Designing a minibinder against the DOCK4 C2 domain

The target is the C2 DOCK-type domain of human Dedicator of cytokinesis protein 4.

Target sequence: RNDLYITIERGEFEKGGKSVARNVEVTMFIVDSSGQTLKDFISFGSGEPPASEYHSFVLYHNNSPRWSELLKLPIPVDKFRGAHIRFEFRHCSTKEKGEKKLFGFSFVPLMQEDGRTLPDGTHELIVHKCEENTNLQDTTRYLKLPFSKGIFLGNNNQAMKATKESFCITSFLC

Starting binder: GRAFERLTPEELRALVRLKEEVVDEVARQNPGLSEEELMQKGLRRLQRRARERYGEESAKYHQRMITPEFQEMAEEYVRKVLRQ

This is the structural model for those sequences.
Amino acid sequence: RNDLYITIERGEFEKGGKSVARNVEVTMFIVDSSGQTLKDFISFGSGEPPASEYHSFVLYHNNSPRWSELLKLPIPVDKFRGAHIRFEFRHCSTKEKGEKKLFGFSFVPLMQEDGRTLPDGTHELIVHKCEENTNLQDTTRYLKLPFSKGIFLGNNNQAMKATKESFCITSFLC
Amino acid sequence: GRAFERLTPEELRALVRLKEEVVDEVARQNPGLSEEELMQKGLRRLQRRARERYGEESAKYHQRMITPEFQEMAEEYVRKVLRQ
């Protein structure tokens, strides 16, 4: 059995064409090779049941949110091949019609075609811009896209220098 | 301000009570958290609990939780809990 630890570190997001900064929520899903969300494989520690989705807390008007939240993903080894994690980014309105509007996503495969797992360390993920109505349930539309801005070998990766948009996680497989 | 799907005074009081219960619970289960850690874990768990409790109606509660006024109130409660 594998325990994958993911830290949702931080994001850097452009303004969405509004006069004010965004209220960003990150949602996370573990998606199997068939495109189906894995159920109850996100653990938050003692005192909470496992979940199928992670929803971050939201900071008011912050385009550079720092969450620093550690998640435990006890994914069975037989589910790793062909699986990936998807992160969806939404602006959460505090005004009339109070809607959450998708503006981007990132993803990271858990295993490469050559059988290697995601390396331990910090990963700066590409934020793919998308429209509010983009159908992310059809995973074939995005899985061929690049997912990472560079190779991360732990701390001090120079590819993590400030680019305009980014989403940063840290992974550690036990 | 915010005008969409405003909470009634009763709903707001219920949300405030839920926030206090959640913060107390997180602090008890996770001794030694900093103010920032307790605030962050508390807000995340509150959001989850409200989603579970209120279902389709949860959006108006979430909208209130992300306002600066509510988050300032939550920070004050967190500081109170940590002083004990």

All structures and outcomes here are computed predictions, plausible but never checked by measurement.

Design 1. Binder R44, on helix 2, lies against target F44 and Y54 and forms salt bridges with target E48 and E69. Does R44G loosen the binder's hold? Result: No, the predicted hold becomes far firmer, and this design becomes the parent, the best so far and the base for further substitutions. Glycine only grazes the target, but binder R48 takes over the salt bridges, L43 settles against target F57, and binder E36 and Q40 engage target R66. Removing a bulky side chain probably lets the whole helix seat better.

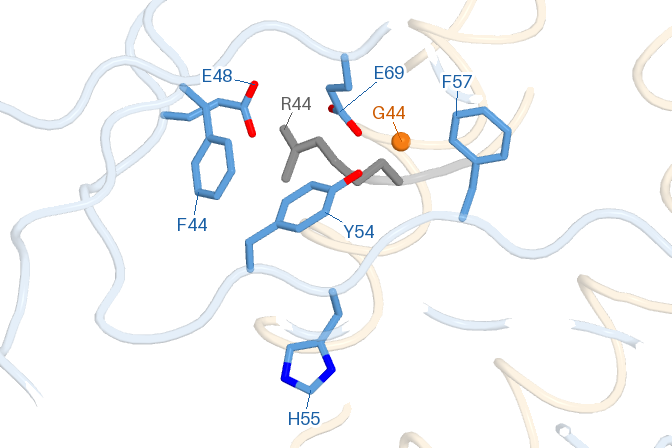
R44G near target F44, E48, Y54, F57 and E69, with the old side chain gray, the new one orange and target residues blue. Only one of the repeated predictions is pictured each time, with dashes for its possible hydrogen bonds; the discussion ignores those that don't recur across predictions.

Design 2. Binder L43 touches target F57, while binder R48 rests on target F44 and pairs with E48 and E69. Can I order L43W+R48W without worrying about losing binding? Result: No, predicted binding drops sharply. The binder cannot be placed reliably. Tryptophan cannot replace arginine's charge, and the large rings may crowd the interface, though neither substitution is tested alone.

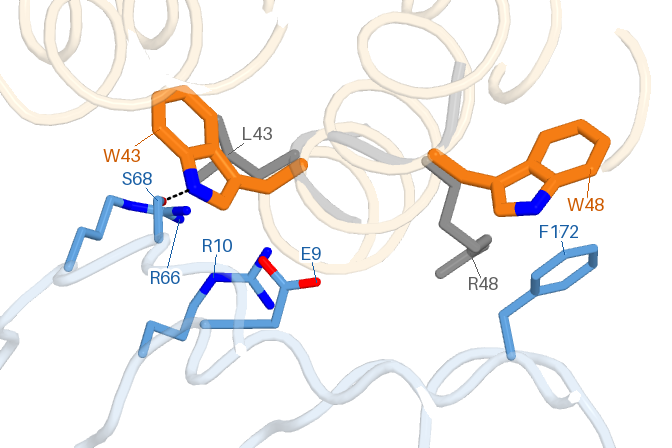
L43W+R48W, with the parent laid onto the new pose, near target E9, R10, R66, S68 and F172.

Design 3. Binder F4 leans on target K95 and E96, and binder Q29 brushes target S46. True or false: relative to the parent, F4R+Q29Y would favor binding. Result: False; it is predicted to disfavor binding. Neither new residue keeps a lasting contact, and binder Q47 and Q63 lose hydrogen bonds to target E25 and T94, respectively. Arginine may be unwelcome beside the target's lysine-rich loop, but Q29Y could also contribute.

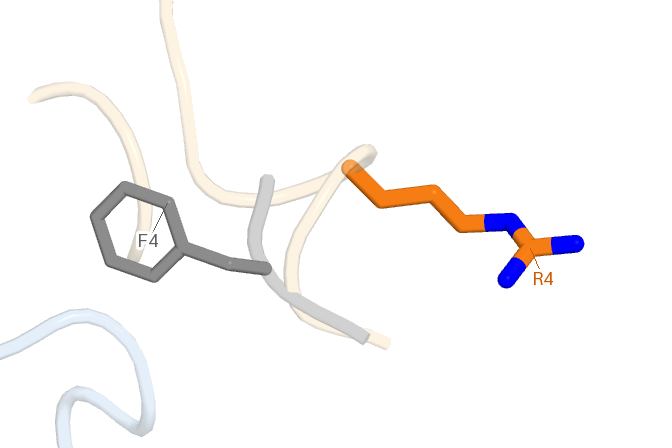
F4R, with the parent laid onto the new pose.

Design 4. Binder Q40 contacts target F57 and R66, and binder Q47 bonds to target E25 and S56. On helix 3, H62 touches target C92, and Q63 bonds to the backbone of target T94 and K95. Does Q40R+Q47N+H62Q+Q63Y reduce the hold? Result: No, the modelled hold is about the same, and the parent stays. N47 bonds to the backbone of target H55 and S56, Q62 to target E25 and K100, and Y63 to target G98. Binder E36 and R45 lose salt bridges, perhaps cancelling those gains.

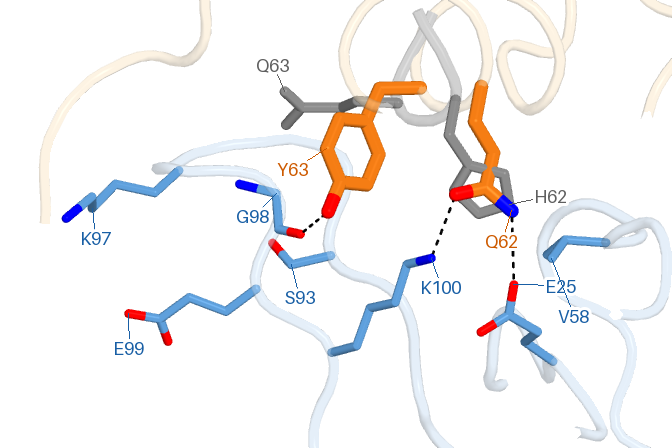
Q63Y and H62Q beside target E25, V58, G98 and K100.

Design 5. Binder I66, on helix 3, nestles against target V58, C92 and T94. Is I66P safe to order? Result: No, binding is expected to fall steeply. No dependable bound arrangement emerges. Proline removes a branched hydrophobic side chain and a backbone hydrogen bond donor, so it could spoil both the packing and the helix.

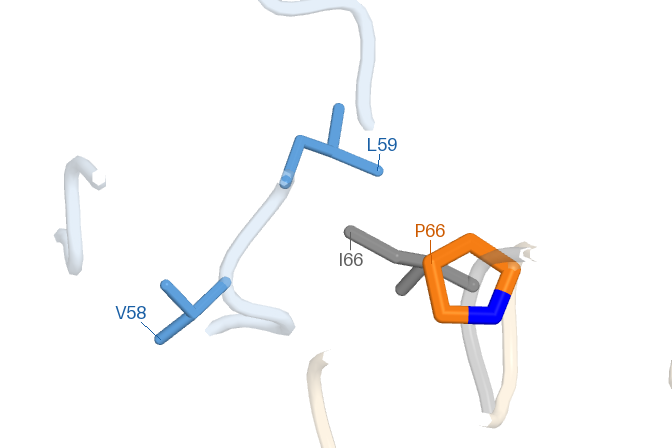
I66P, with the parent overlaid on the new pose, near target V58 and L59.

Design 6. Binder Q40 touches target F57 and the R66 backbone, while binder Q47 bonds to target E25 and the S56 backbone. True or false: Q40Y+Q47Y would favor binding. Result: False; predicted binding is essentially unaffected, so neither is kept. Y40 lies against target F57 and L59, and Y47 against target F57 and V58. Aromatic packing on this hydrophobic stretch seems to roughly repay the lost hydrogen bonds.

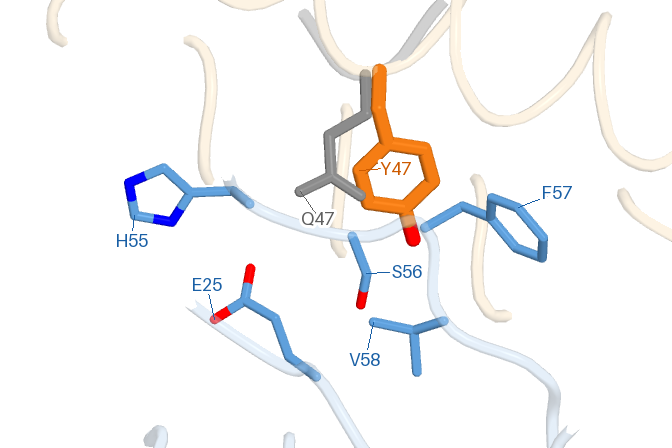
Q47Y beside target E25, H55, S56, F57 and V58.

Design 7. Binder R45 bonds to target S46 and E48, and Q63 to target T94 and K95; binder D24 and E57 have no regular target partners. Does D24R+R45L+E57D+Q63Y weaken the hold? Result: Yes, the computed hold is much weaker. The binder shifts, and its Q40 leaves target F57. L45 still touches target E48 but cannot form a salt bridge, and the other new residues make no stable contact. Lost polar anchors may explain the shift, though no single substitution can be blamed.

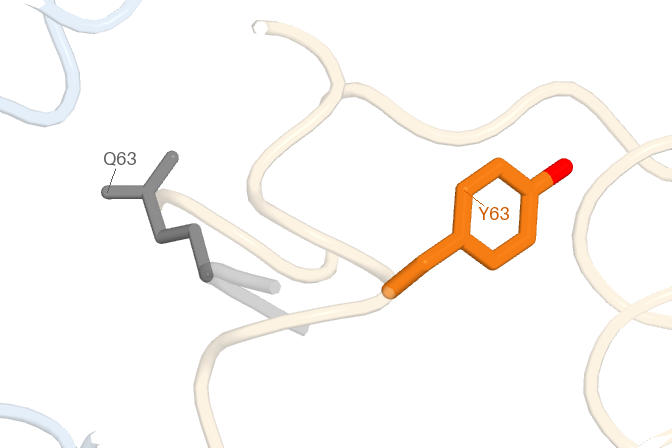
Q63Y, with the parent superimposed on the new pose.

Design 8. Binder R48 lies on target F44 and forms salt bridges with target E48 and E69. Can I order R48V without losing binding? Result: No, predicted binding suffers badly, and the binder's placement becomes uncertain. This lone substitution points to R48 as an anchor. Arginine offers a long stem for the aromatic ring and a positive tip for the acids, whereas valine is short and neutral.

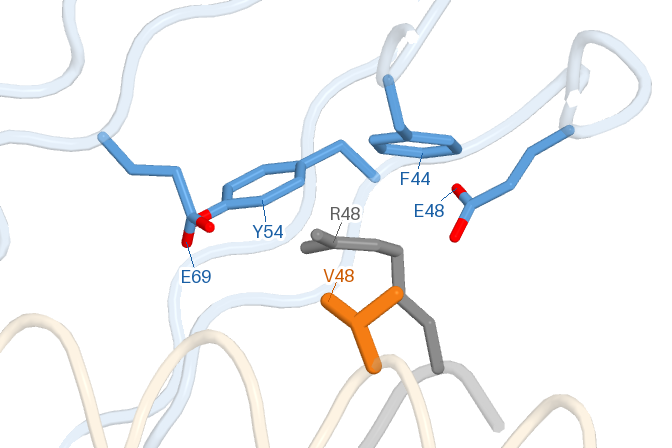
R48V beside target F44, E48, Y54 and E69.

Design 9. Binder Q40 contacts target F57 and R66, and binder I66 meets target V58, C92 and T94; binder Y54 and S58 have no consistent contacts. True or false: Q40R+Y54P+S58A+I66N would favor binding. Result: False; it strongly disfavors modelled binding. There is no trustworthy complex to inspect. A polar asparagine on a largely hydrophobic patch and a proline in helix 2 are both plausible causes.

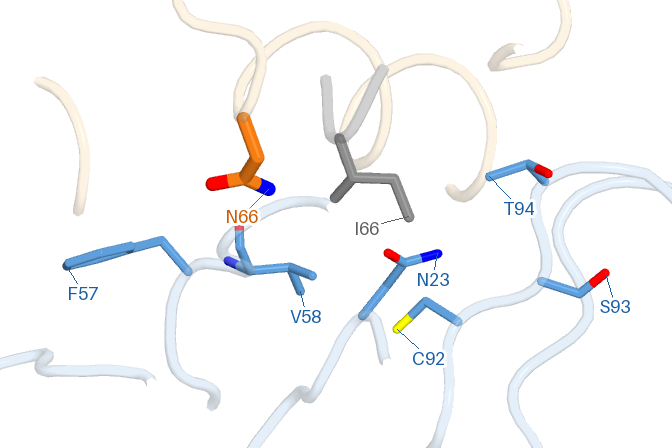
I66N near target N23, V58, C92 and T94.

Design 10. Binder Q40 sits against target F57 and bonds to the backbone of target R66. Does Q40R alone reduce the hold? Result: No, the predicted hold is about unchanged, and the parent stays. Arginine preserves those contacts and adds packing against target R66, perhaps offset by repulsion between their positive charges. Q40R is therefore unlikely to explain design 9 by itself.

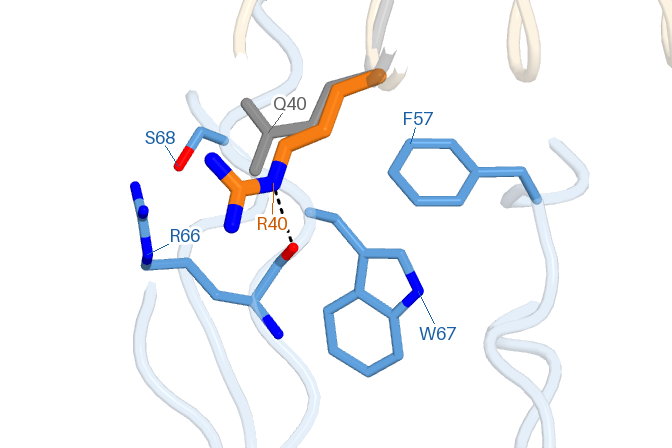
Q40R beside target F57, R66, W67 and S68.

Design 11. Binder R2 skims target E96, and H62 touches target C92. On helix 2, Q47 bonds to target E25 and S56, and R48 engages target F44, E48 and E69. Can I safely order R2H+Q47G+R48H+H62A? Result: No, a large loss of binding is predicted. The binder finds no convincing position. Histidine is shorter than arginine and mostly uncharged, so R48H is a likely contributor, in line with design 8, but the other substitutions may matter too.

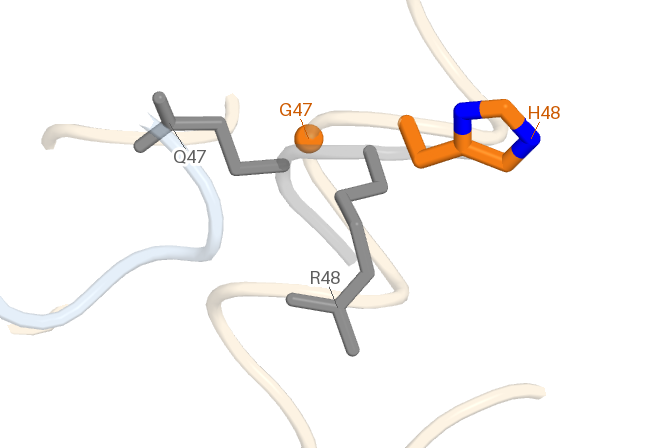
Q47G and R48H, with the parent laid onto the new pose.

Design 12. Binder Q40 meets target F57 and R66, while binder E52 only just reaches target P49. True or false: Q40R+E52A would favor binding. Result: False; computed binding stays level, and the parent is retained. R40 keeps glutamine's partners, while A52 makes no lasting contact. Binder E52 appears to contribute little here. Binder E36 and R45 also lose their salt bridges with no evident net cost.

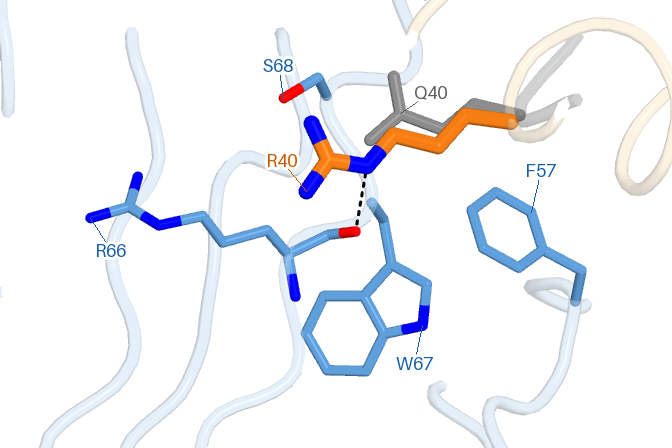
Q40R with target F57, R66, W67 and S68.

Design 13. Binder F4 rests on target K95 and E96, and binder Q63 bonds to the backbone of target T94 and K95. Does F4Q+Q63L loosen the hold? Result: No, the predicted hold becomes firmer, making this the new parent. Q4 only brushes target T94, while L63 fits against target T94, K97 and G98. Leucine's packing may suit this loop, but contacts also vanish elsewhere, so the gain has no clear explanation and cannot be assigned to either substitution.

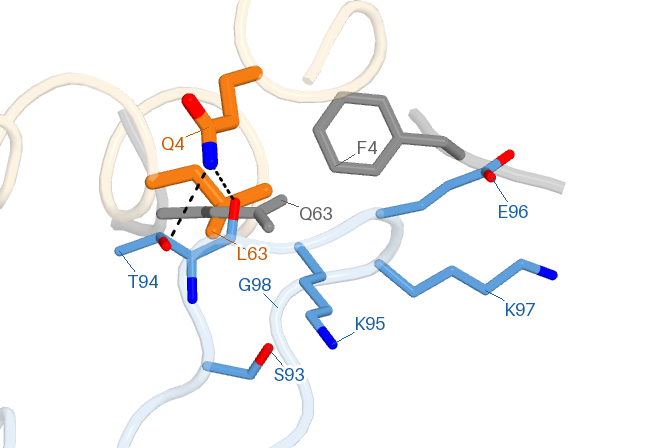
Q63L and F4Q along target S93 through G98.

Design 14. In this parent, Q40 contacts target F57, R66 and W67, and Q47 grazes target E25, H55 and S56. Binder A59 has no steady partner, and L63 lies on target T94, K97 and G98. Can I order Q40L+Q47N+A59E+L63Q without sacrificing binding? Result: Yes, binding is predicted to improve, and this becomes the parent. L40 and N47 both meet target F57, and N47 bonds to the backbone of target H55 and S56. E59 forms a salt bridge with target K100, and the restored Q63 bonds to the target's S93 backbone. Binder E36 and R51 pair with target R66 and E25, respectively. The shorter amide and added charge pairing plausibly help, though their shares are unknown.

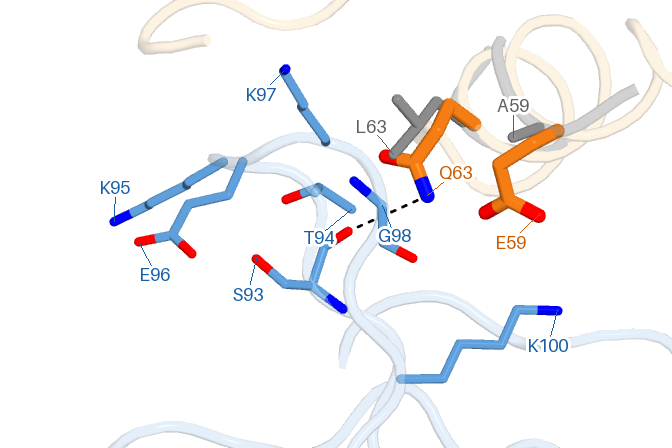
L63Q and A59E near target S93, T94, G98 and K100.

Design 15. Binder Q4, L40 and E52 touch target E96, F57 and P49, respectively, and binder E36 pairs with target R66. True or false: Q4H+E36Q+L40F+E52L would favor binding. Result: False; expected binding is much the same, so the parent stands. H4 makes backbone hydrogen bonds with target E96 and K97, F40 covers target F57 and L59, and L52 stays on target P49. Neutral Q36 gives up the salt bridge, and the gains and losses seem to balance.

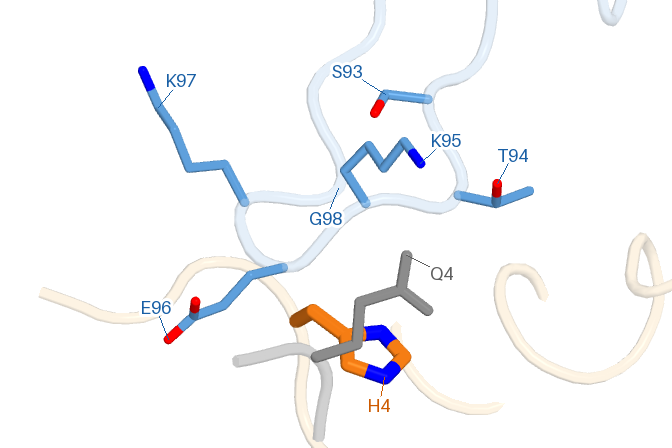
Q4H beside target S93 through G98.

Design 16. Binder E59 pairs with target K100, and Q71, on helix 4, bonds to the backbone of target V58 and Y60. Does E59L+Q71I reduce the hold? Result: Yes, the modelled hold is slightly reduced. L59 hardly reaches target G98 and K100, and I71 has no stable contact. Hydrocarbon side chains cannot supply the old polar bonds, but new hydrogen bonds from binder Q4 to the backbone of target E96 through G98 may soften the loss.

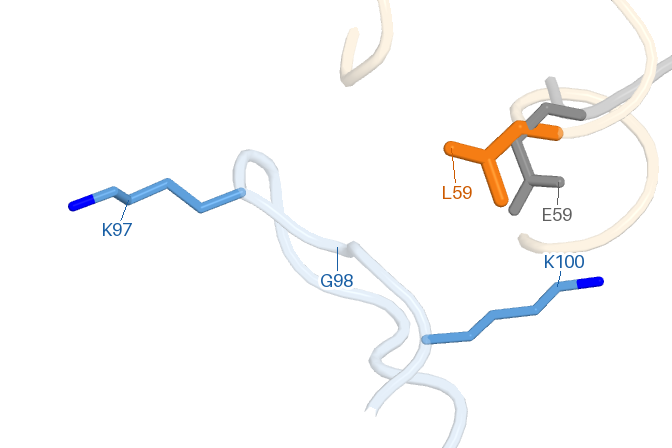
E59L near target K97, G98 and K100.

Design 17. Binder N47 bonds to target H55 and S56 and touches F57, while binder Q63 bonds to target S93 and touches G98. Can I order N47Q+Q63Y and keep the binding? Result: No, predicted binding falls a long way. Q47 still touches target F57 but lacks the backbone bonds, Y63 moves to target T94, and binder E36 and R51 lose salt bridges. Larger side chains may unsettle this particular fit. Both residues were tolerated in earlier designs, so context probably matters.

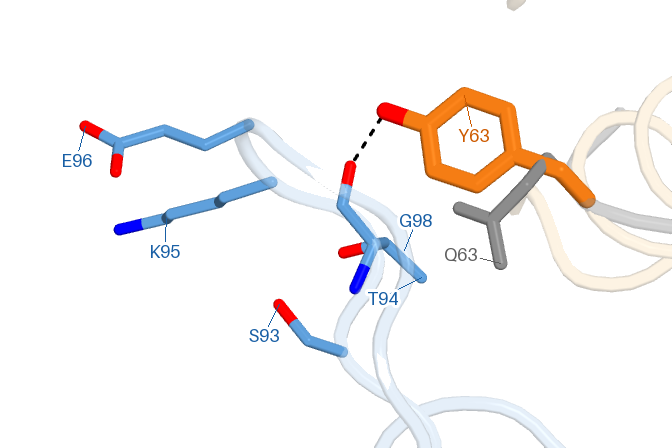
Q63Y beside target S93, T94, K95, E96 and G98.

Design 18. Binder R6, in the opening loop, has no regular contact with the target. True or false: R6D would favor binding. Result: False; predicted binding holds steady, and R6D is not kept. D6 forms a salt bridge with target K97, but binder E36, R45 and R51 lose theirs, which may offset the gain.

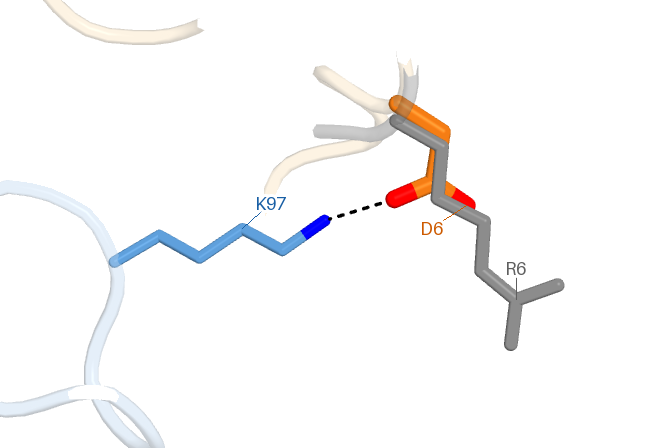
R6D beside target K97.

The best overall is design 14, which carries F4Q+Q40L+R44G+Q47N+A59E and is predicted to bind far better than the start.

Final binder: GRAQERLTPEELRALVRLKEEVVDEVARQNPGLSEEELMLKGLGRLNRRARERYGEESEKYHQRMITPEFQEMAEEYVRKVLRQ

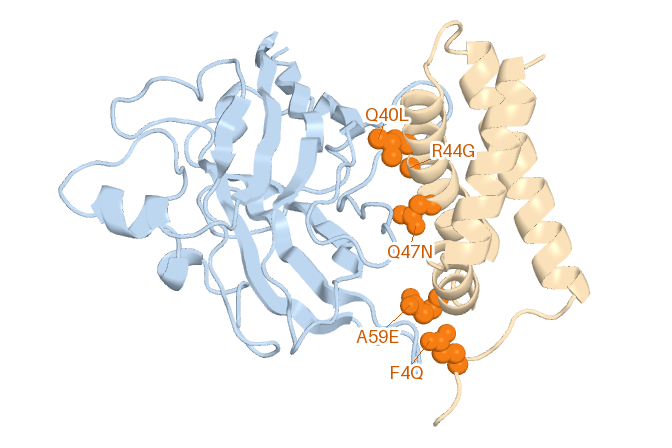
The final complex, with the target pale blue, the binder pale orange and side chains that differ from the start as orange spheres.

The predictions favor a binder whose helix 2 sits close to the target, with glycine rather than arginine at position 44 and a long, positive R48 reaching target F44, E48 and E69. Binder L40, L43 and N47 gather around target F57, with the short amide of N47 also bonding to the target backbone. Position 40 is permissive, accommodating glutamine, arginine, leucine and aromatic rings in the combinations tried.

Beyond that helix, the favored design places hydrophobic I66 against target V58 and T94, P68 against target Y60, and acidic E59 opposite target K100. Its glutamines at 63 and 71 bond to the target backbone, although leucine also serves at 63. The predictions argue most clearly against replacing binder R48 or putting proline at 66. More tentatively, they discourage a polar residue at 66, enlarging 47 and 63 together, and making both 59 and 71 hydrophobic.